The target is an aspartate/glutamate leucyltransferase from unclassified Gammaproteobacteria. The site of interest comprises a strand near its N-terminus and the neighboring strands, loops and helices.

Target sequence: MTSETSIRLYQSPEQPCDYLPGQIAGSQFIDPSLALSTSLYSMLAAYGFRRSGSQIYRPMCQNCSACIATRLSVSHFTPSRNQRRILKKNSDVRLSIQTASYNDERYELYCRYQQSRHAGGTMADSTPADFSNFLMSDWCETKFFEYRITGKLAAVAVTDFLETGFSAVYTFFDPELSARSLGVFSVLQQIEEAKKREMQWLYLGYWIEQCRKMSYKTNYQPLEGFIEDRWQTIAQKKIKP

Starting design, a 64-residue minibinder: MKLTFDTLPISEEIFKKYNKPHLTEKDFKELYEDVLRDTGDEQDAKNIFKILIFILGYPDYKLF

This is the structural model for those sequences.
Amino acid sequence: MTSETSIRLYQSPEQPCDYLPGQIAGSQFIDPSLALSTSLYSMLAAYGFRRSGSQIYRPMCQNCSACIATRLSVSHFTPSRNQRRILKKNSDVRLSIQTASYNDERYELYCRYQQSRHAGGTMADSTPADFSNFLMSDWCETKFFEYRITGKLAAVAVTDFLETGFSAVYTFFDPELSARSLGVFSVLQQIEEAKKREMQWLYLGYWIEQCRKMSYKTNYQPLEGFIEDRWQTIAQKKIKP
Amino acid sequence: MKLTFDTLPISEEIFKKYNKPHLTEKDFKELYEDVLRDTGDEQDAKNIFKILIFILGYPDYKLF
């Protein structure tokens, strides 16, 4: 008899959607008692799931299907003119790939980034424990792509290593360096590293077509979205010659 | 691979009681105790508690 793999999911209670006014949101969470592994996580990523802290989840809304899990094909990726400009602009940036862990330098950058995102906020939003619990888990192979300029830490991209590629989990950077586009630079470096390892995919998280702030994900081509239980091409929205 | 899904193994009243803008440390302790009562198992309760605080907007909170 064929081995049956059965995975229990828990459907969250419904809440107002944070992205689309008037919509009701929910998520499916993987049963926390399940022993997770890189192999299982890689399989779940192909079904549109993502990691946040120790949890694996995906959006599952009763009357809405707007949240699309995305991935790009690293082997077929070619940088655009703008992306090549960003690569050149950051030619002085040095990447090192480190085992994910807490240290003060990483935490201080994280806090500066978080404070810039909460304009006018003065709350001590994150502790060292919050940093670790948000970015890492005991079961996941997570690495920090660290970016340094003249030895100073400028950005960190939290990257999960899957069997089939990488997942770009979270990126934080020095808010004083916004002109460098380090978020875009980091995605381009993640693509290059995945290509060097002969991997297939870089997972980029969820995209909502109606959400203008997420349109930047379609700048990475060729992009796929998980729609109606299969991966389909997502075209870049802007008209191209 | 087969995916099955279930509602959280707690009463709806527990989620409604804590679905409010600001949770205190007392709230987190009471939430855990309510979850423990419904699940009947400490490990299950810890696991379900982590899901609930994630949903309630406190993914970084640690009671344990």

All structures and binding effects described here are computed, and none has been measured. Each variant applies one or two mutations to the running best, initially the starting design, which cannot be placed reliably on the target.

The first variant, D60->N in a binder loop, ranks about the same and is not kept. Neither design has a dependable pose, so there are no contacts to compare.

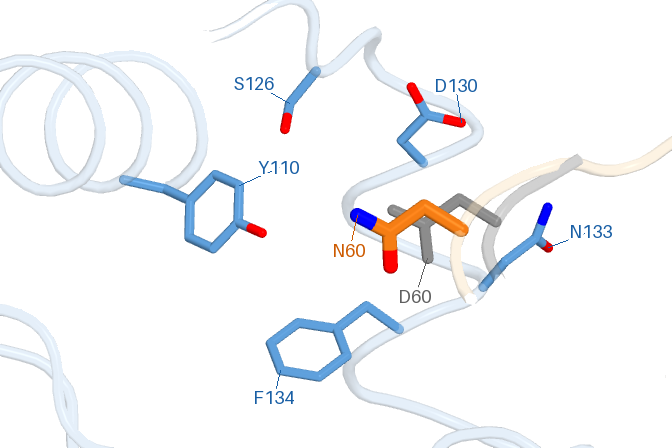
D60->N near target D130 and N133, with the old side chain gray, the new one orange and target residues blue. Throughout, dashed lines are the polar contacts of just the one model drawn; the text goes by what most predictions agree on, which may be fewer bonds.

D6->E, in the binder's first strand, also has a neutral predicted effect and is dropped. Lengthening the acidic side chain leaves the placement uncertain.

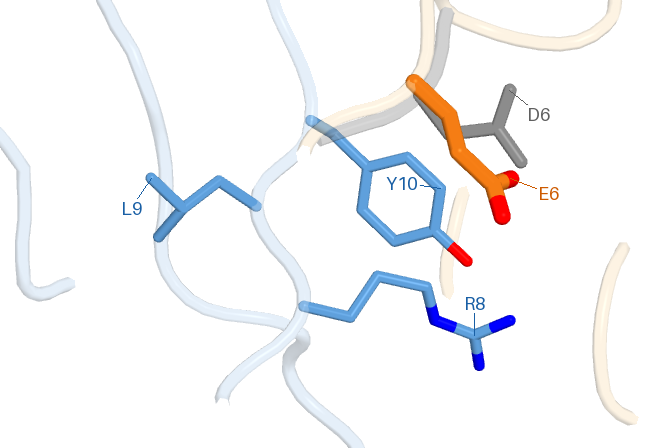
D6->E beside target R8, L9 and Y10.

N47->F, in the binder's third helix, brings a large predicted gain and becomes the running best. The binder now docks confidently, with the new ring against target Y10, I30, D31 and P32. Covering this partly nonpolar patch may help the complex settle into one arrangement.

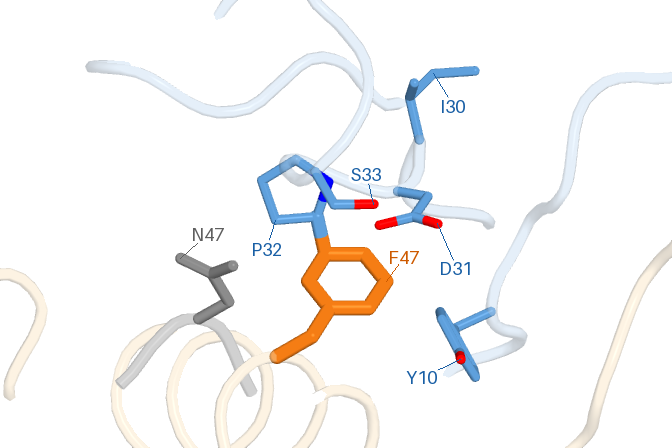
N47->F with target Y10, I30, D31 and P32.

T4->S, in the first strand, ranks far lower than the running best. Binder T4 forms backbone hydrogen bonds with target T5 and I7, whereas the serine variant has no reliable pose. Serine has the same backbone groups, so the likely cause is losing threonine's beta branching, which favors an extended strand.

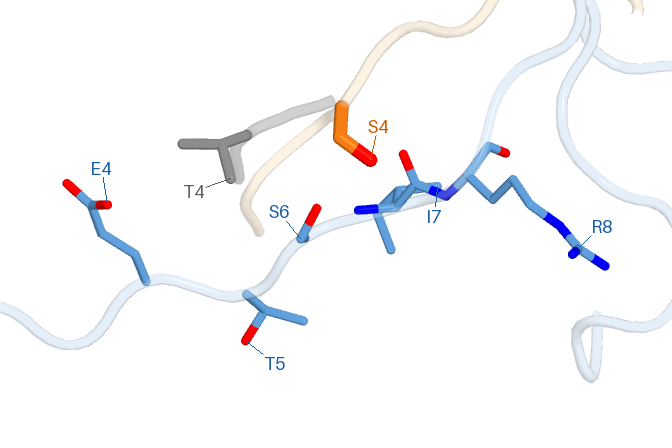
T4->S, overlaid on the earlier pose, beside target T5, S6 and I7.

Next door, L3->F is predicted to impair binding severely. The leucine nestles against target M43, L44 and Y47, and its backbone hydrogen-bonds to that tyrosine. With phenylalanine the docking becomes uncertain, suggesting that this hydrophobic surface cannot accommodate a larger, rigid ring.

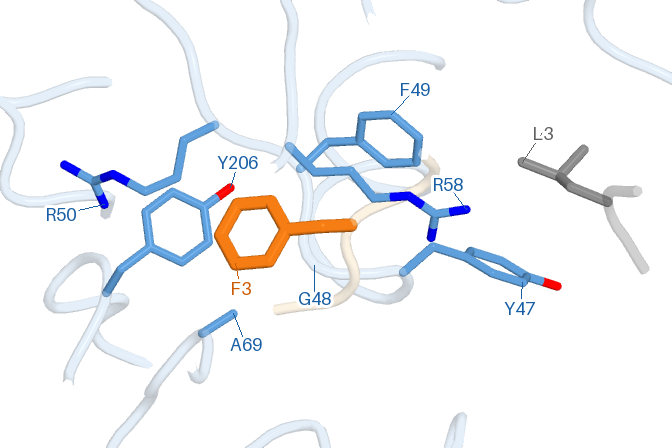
L3->F, overlaid on the earlier pose, near target Y47, F49 and R58.

D44->R, in the third helix, leaves the ranking essentially unchanged, so the aspartate stays. Its salt bridge to target R8 gives way to two nearby positive charges. The arginine does rest on target Y10, however, and binder D6 picks up a salt bridge to R8. These may offset both the repulsion and the lost packing against target I30 and N133.

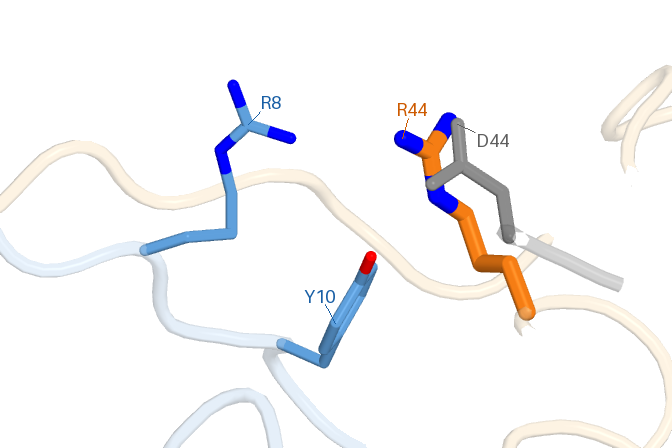
D44->R with target R8 and Y10.

For D6->G, the predicted effect is strongly negative. Binder D6 pairs through its backbone with target I7 and L9, and the variant can no longer be positioned with confidence. Glycine's flexibility probably destabilizes the middle of the paired strand.

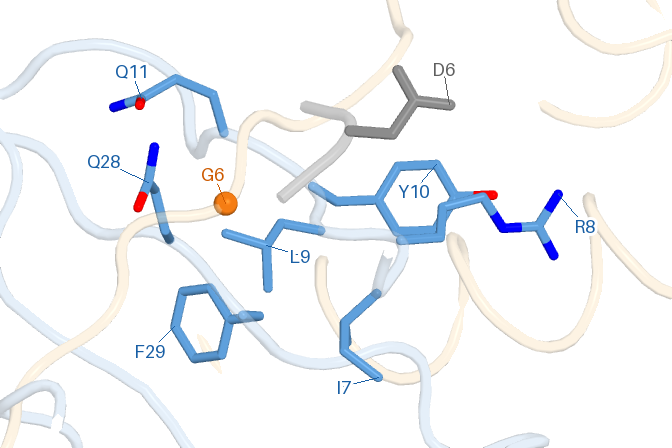
D6->G, overlaid on the earlier pose, beside target I7, R8 and L9.

A variant combining L8->F in the strand with I51->M in the third helix is inferior by the score. Binder F8 retains the leucine's backbone pairing and its contacts with target R8 and Y10, while M51 keeps target F29 but loses Y10. Packing also lapses between binder E12 and target P13, and between binder F47 and target I30 and D31. Methionine may fill the space less well than isoleucine, but neither mutation is tested alone.

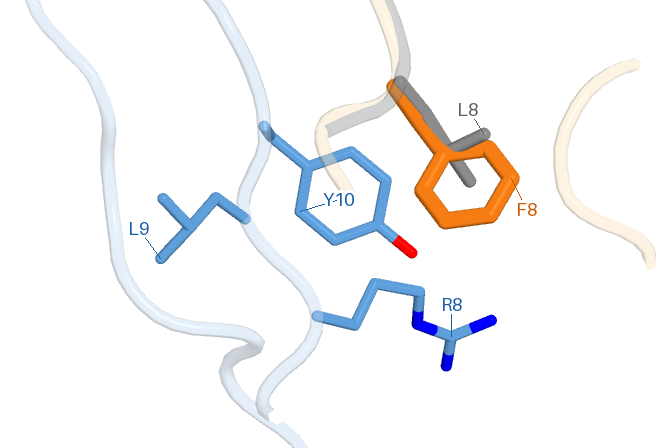
L8->F with target R8, L9 and Y10.

D60->N, tried again now that the binder carries F47, is predicted to improve binding and joins the running best. The aspartate hydrogen-bonds to target N133 but lies close to the negatively charged target D130. Neutral asparagine instead touches and hydrogen-bonds to D130, presumably relieving repulsion. Among other shifts, binder D6 gains a salt bridge to target R8. The same mutation made no difference earlier, perhaps because its benefit requires a settled pose.

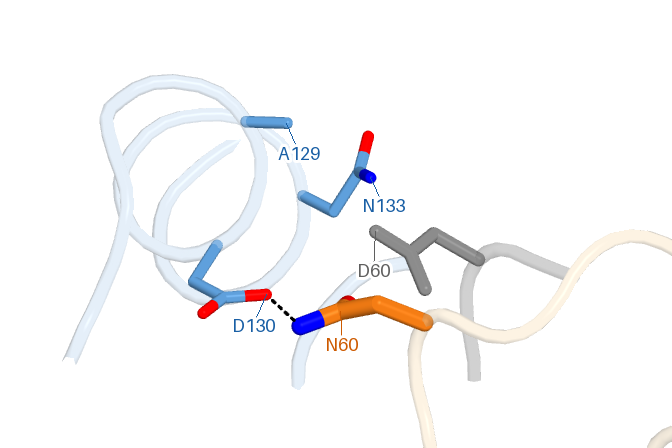
D60->N with target A129, D130 and N133.

Together, the loop mutations M1->L and I10->V give a predicted loss. Binder L1 keeps methionine's contact with target M43 and adds S3. Binder V10 preserves backbone pairing with target Q11 and contact with P13, but loses isoleucine's packing against Y10 and Q11. Binder D44 also loses its hydrogen bond to target Y10, although I55 gains contacts with target P13 and Q15. Poorer coverage of Y10 is a plausible cause, but the two mutations cannot be separated.

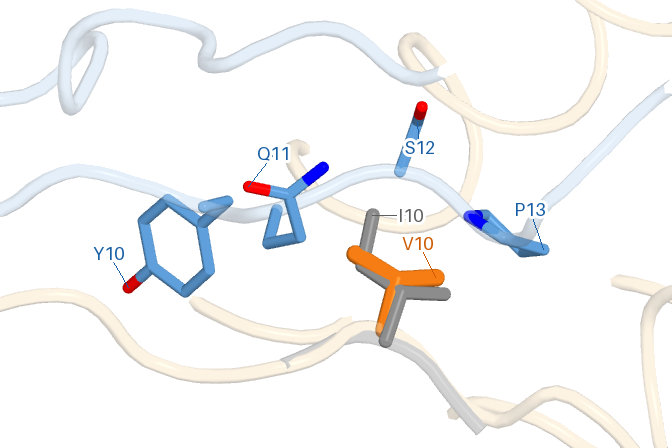
I10->V with target Y10, Q11 and P13.

E12->Q, in the binder's first helix, ranks higher and is carried forward. The glutamate touches target P13 and hydrogen-bonds to the backbone of target E14, bringing two negative charges together. Glutamine keeps both interactions and also packs against E14. Other contacts shift too, but the simplest reading is that an amide preserves the fit while removing repulsion.

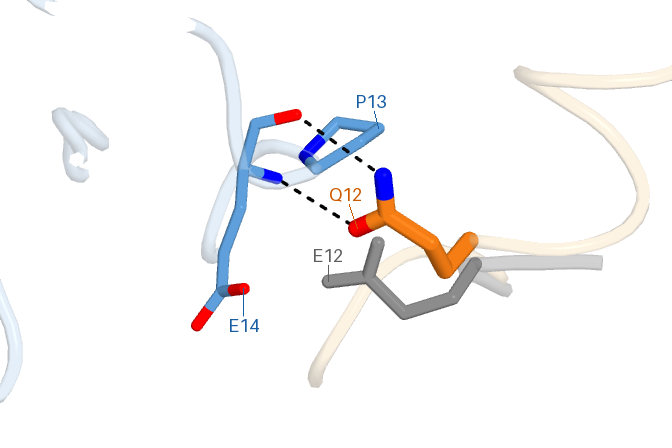
E12->Q with target P13 and E14.

The variant with P9->Y in the strand and F47->N in the third helix is superior by the score, and both mutations are kept. Proline only grazes target Q11, whereas tyrosine lies against it and may suit a strand better. The restored binder N47 gives up contact with target F29 and I30, still touches Y10 and P32, and hydrogen-bonds to Y10 and D31. Binder K50 and I51 now reach target P32 and binder L3 reaches I7, though N60 loses its hydrogen bond to target D130. Neither mutation can take sole credit, but the ring that first gave a confident placement is evidently dispensable in this setting.

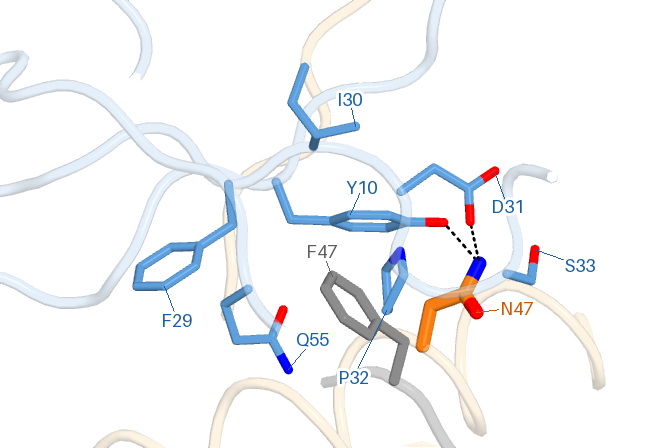
F47->N with target Y10, F29, I30, D31 and P32.

N47->H has a negative predicted effect, so asparagine remains. Histidine keeps the hydrogen bonds to target Y10 and D31 and adds contact with S33. However, binder K50 and I51 lose target P32, and binder F5 loses target L44. The bulkier side chain may hold the helix slightly away, which would fit the absence of those P32 contacts with phenylalanine.

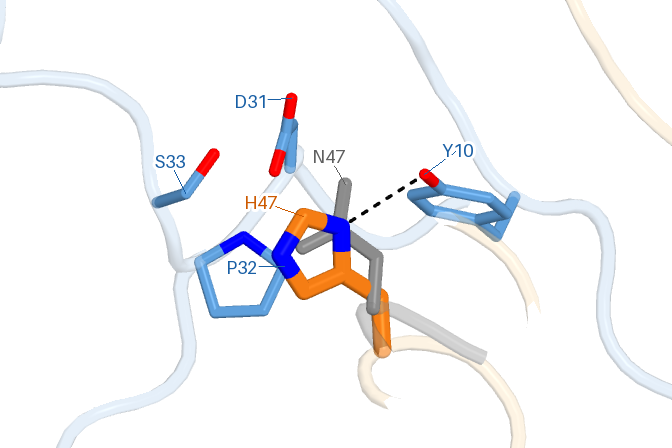
N47->H with target Y10, D31, P32 and S33.

Y9->H ranks level with the running best and is not adopted. Either ring lies against target Q11, so the tyrosine hydroxyl appears unnecessary.

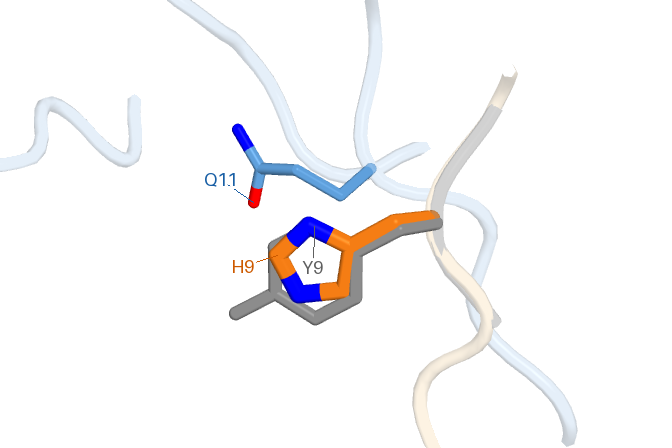
Y9->H beside target Q11.

T4->V makes no appreciable predicted difference, and threonine stays. Valine preserves the backbone bonds to target T5 and I7 and adds contact with E4. Since valine is tolerated where serine was not, branching seems to matter more here than the hydroxyl.

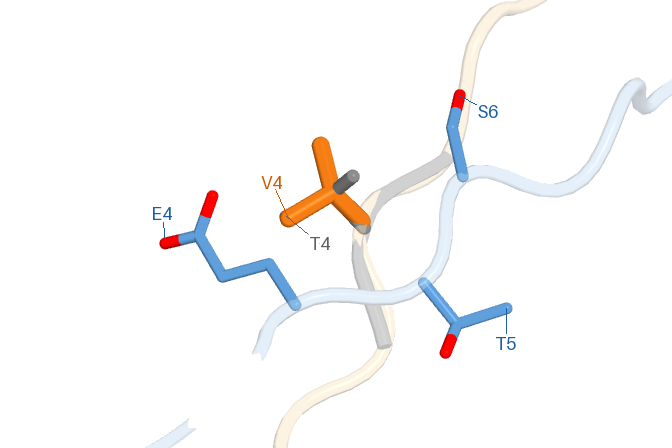
T4->V with target E4, T5 and S6.

Y9->L is neutral by the score, leaving tyrosine in place. Leucine also rests against target Q11, suggesting that this contact needs no aromatic ring.

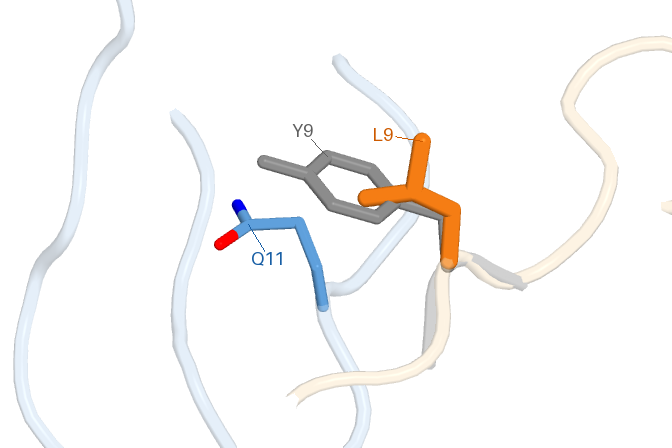
Y9->L beside target Q11.

The strand mutations K2->R and L8->G together rank about the same as the running best and are not kept. Arginine trades lysine's contact with target E4 for T2, and pairs through its backbone with S3 as well as T5. Glycine loses leucine's packing against target R8 and Y10 but keeps the backbone bonds to L9 and Q11. The extended pairing may offset the missing side chain, or both changes may matter little.

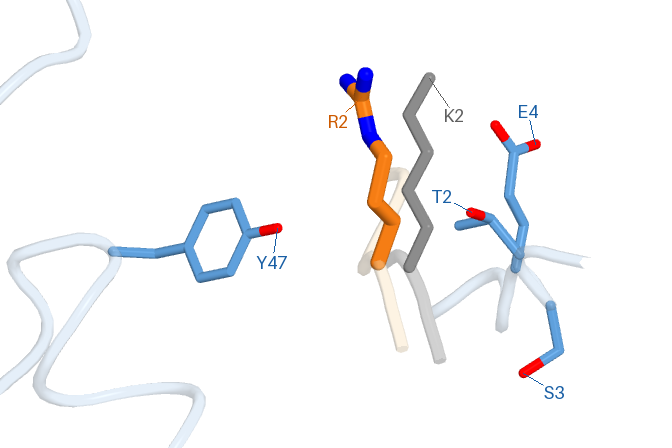
K2->R with target T2, S3 and E4.

The best design overall carries P9->Y, E12->Q and D60->N, with position 47 back at its original asparagine. It ranks far higher than the start and has a confidently predicted interface.

Final sequence: MKLTFDTLYISQEIFKKYNKPHLTEKDFKELYEDVLRDTGDEQDAKNIFKILIFILGYPNYKLF

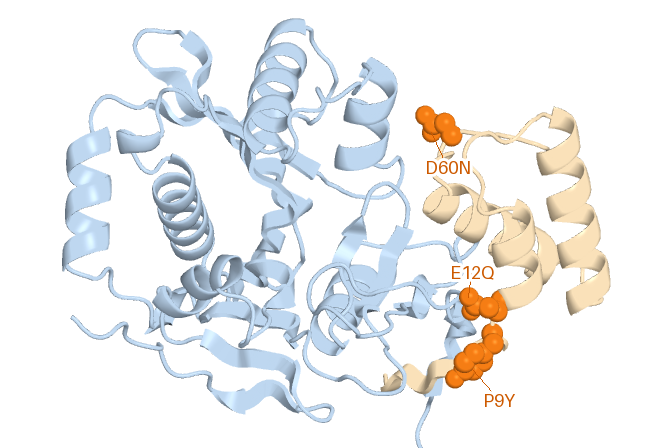
The final complex, with the target pale blue, the binder pale orange and side chains that differ from the start as orange spheres.

The predictions favor a binder whose first strand and following loop pair with target T5, I7, L9 and Q11 through the backbones of positions 2, 4, 6, 8 and 10. Binder L3 and F5 supply hydrophobic side chains for the surface around target L44 and Y47. Position 4 suits a beta-branched residue, D6 offers an acid to target R8, and position 9 covers target Q11 about equally well with tyrosine, histidine or leucine.

Beyond the strand, the predictions favor isoleucines at binder positions 10 and 51 against target Y10, although each was changed only alongside another mutation. With tyrosine at position 9, they favor a compact asparagine at 47 that hydrogen-bonds to target Y10 and D31. Neutral amides are preferred at positions 12 and 60, near target E14 and D130. The choices they disfavor are acids at those two positions, phenylalanine at 3, serine at 4, glycine at 6 and histidine at 47.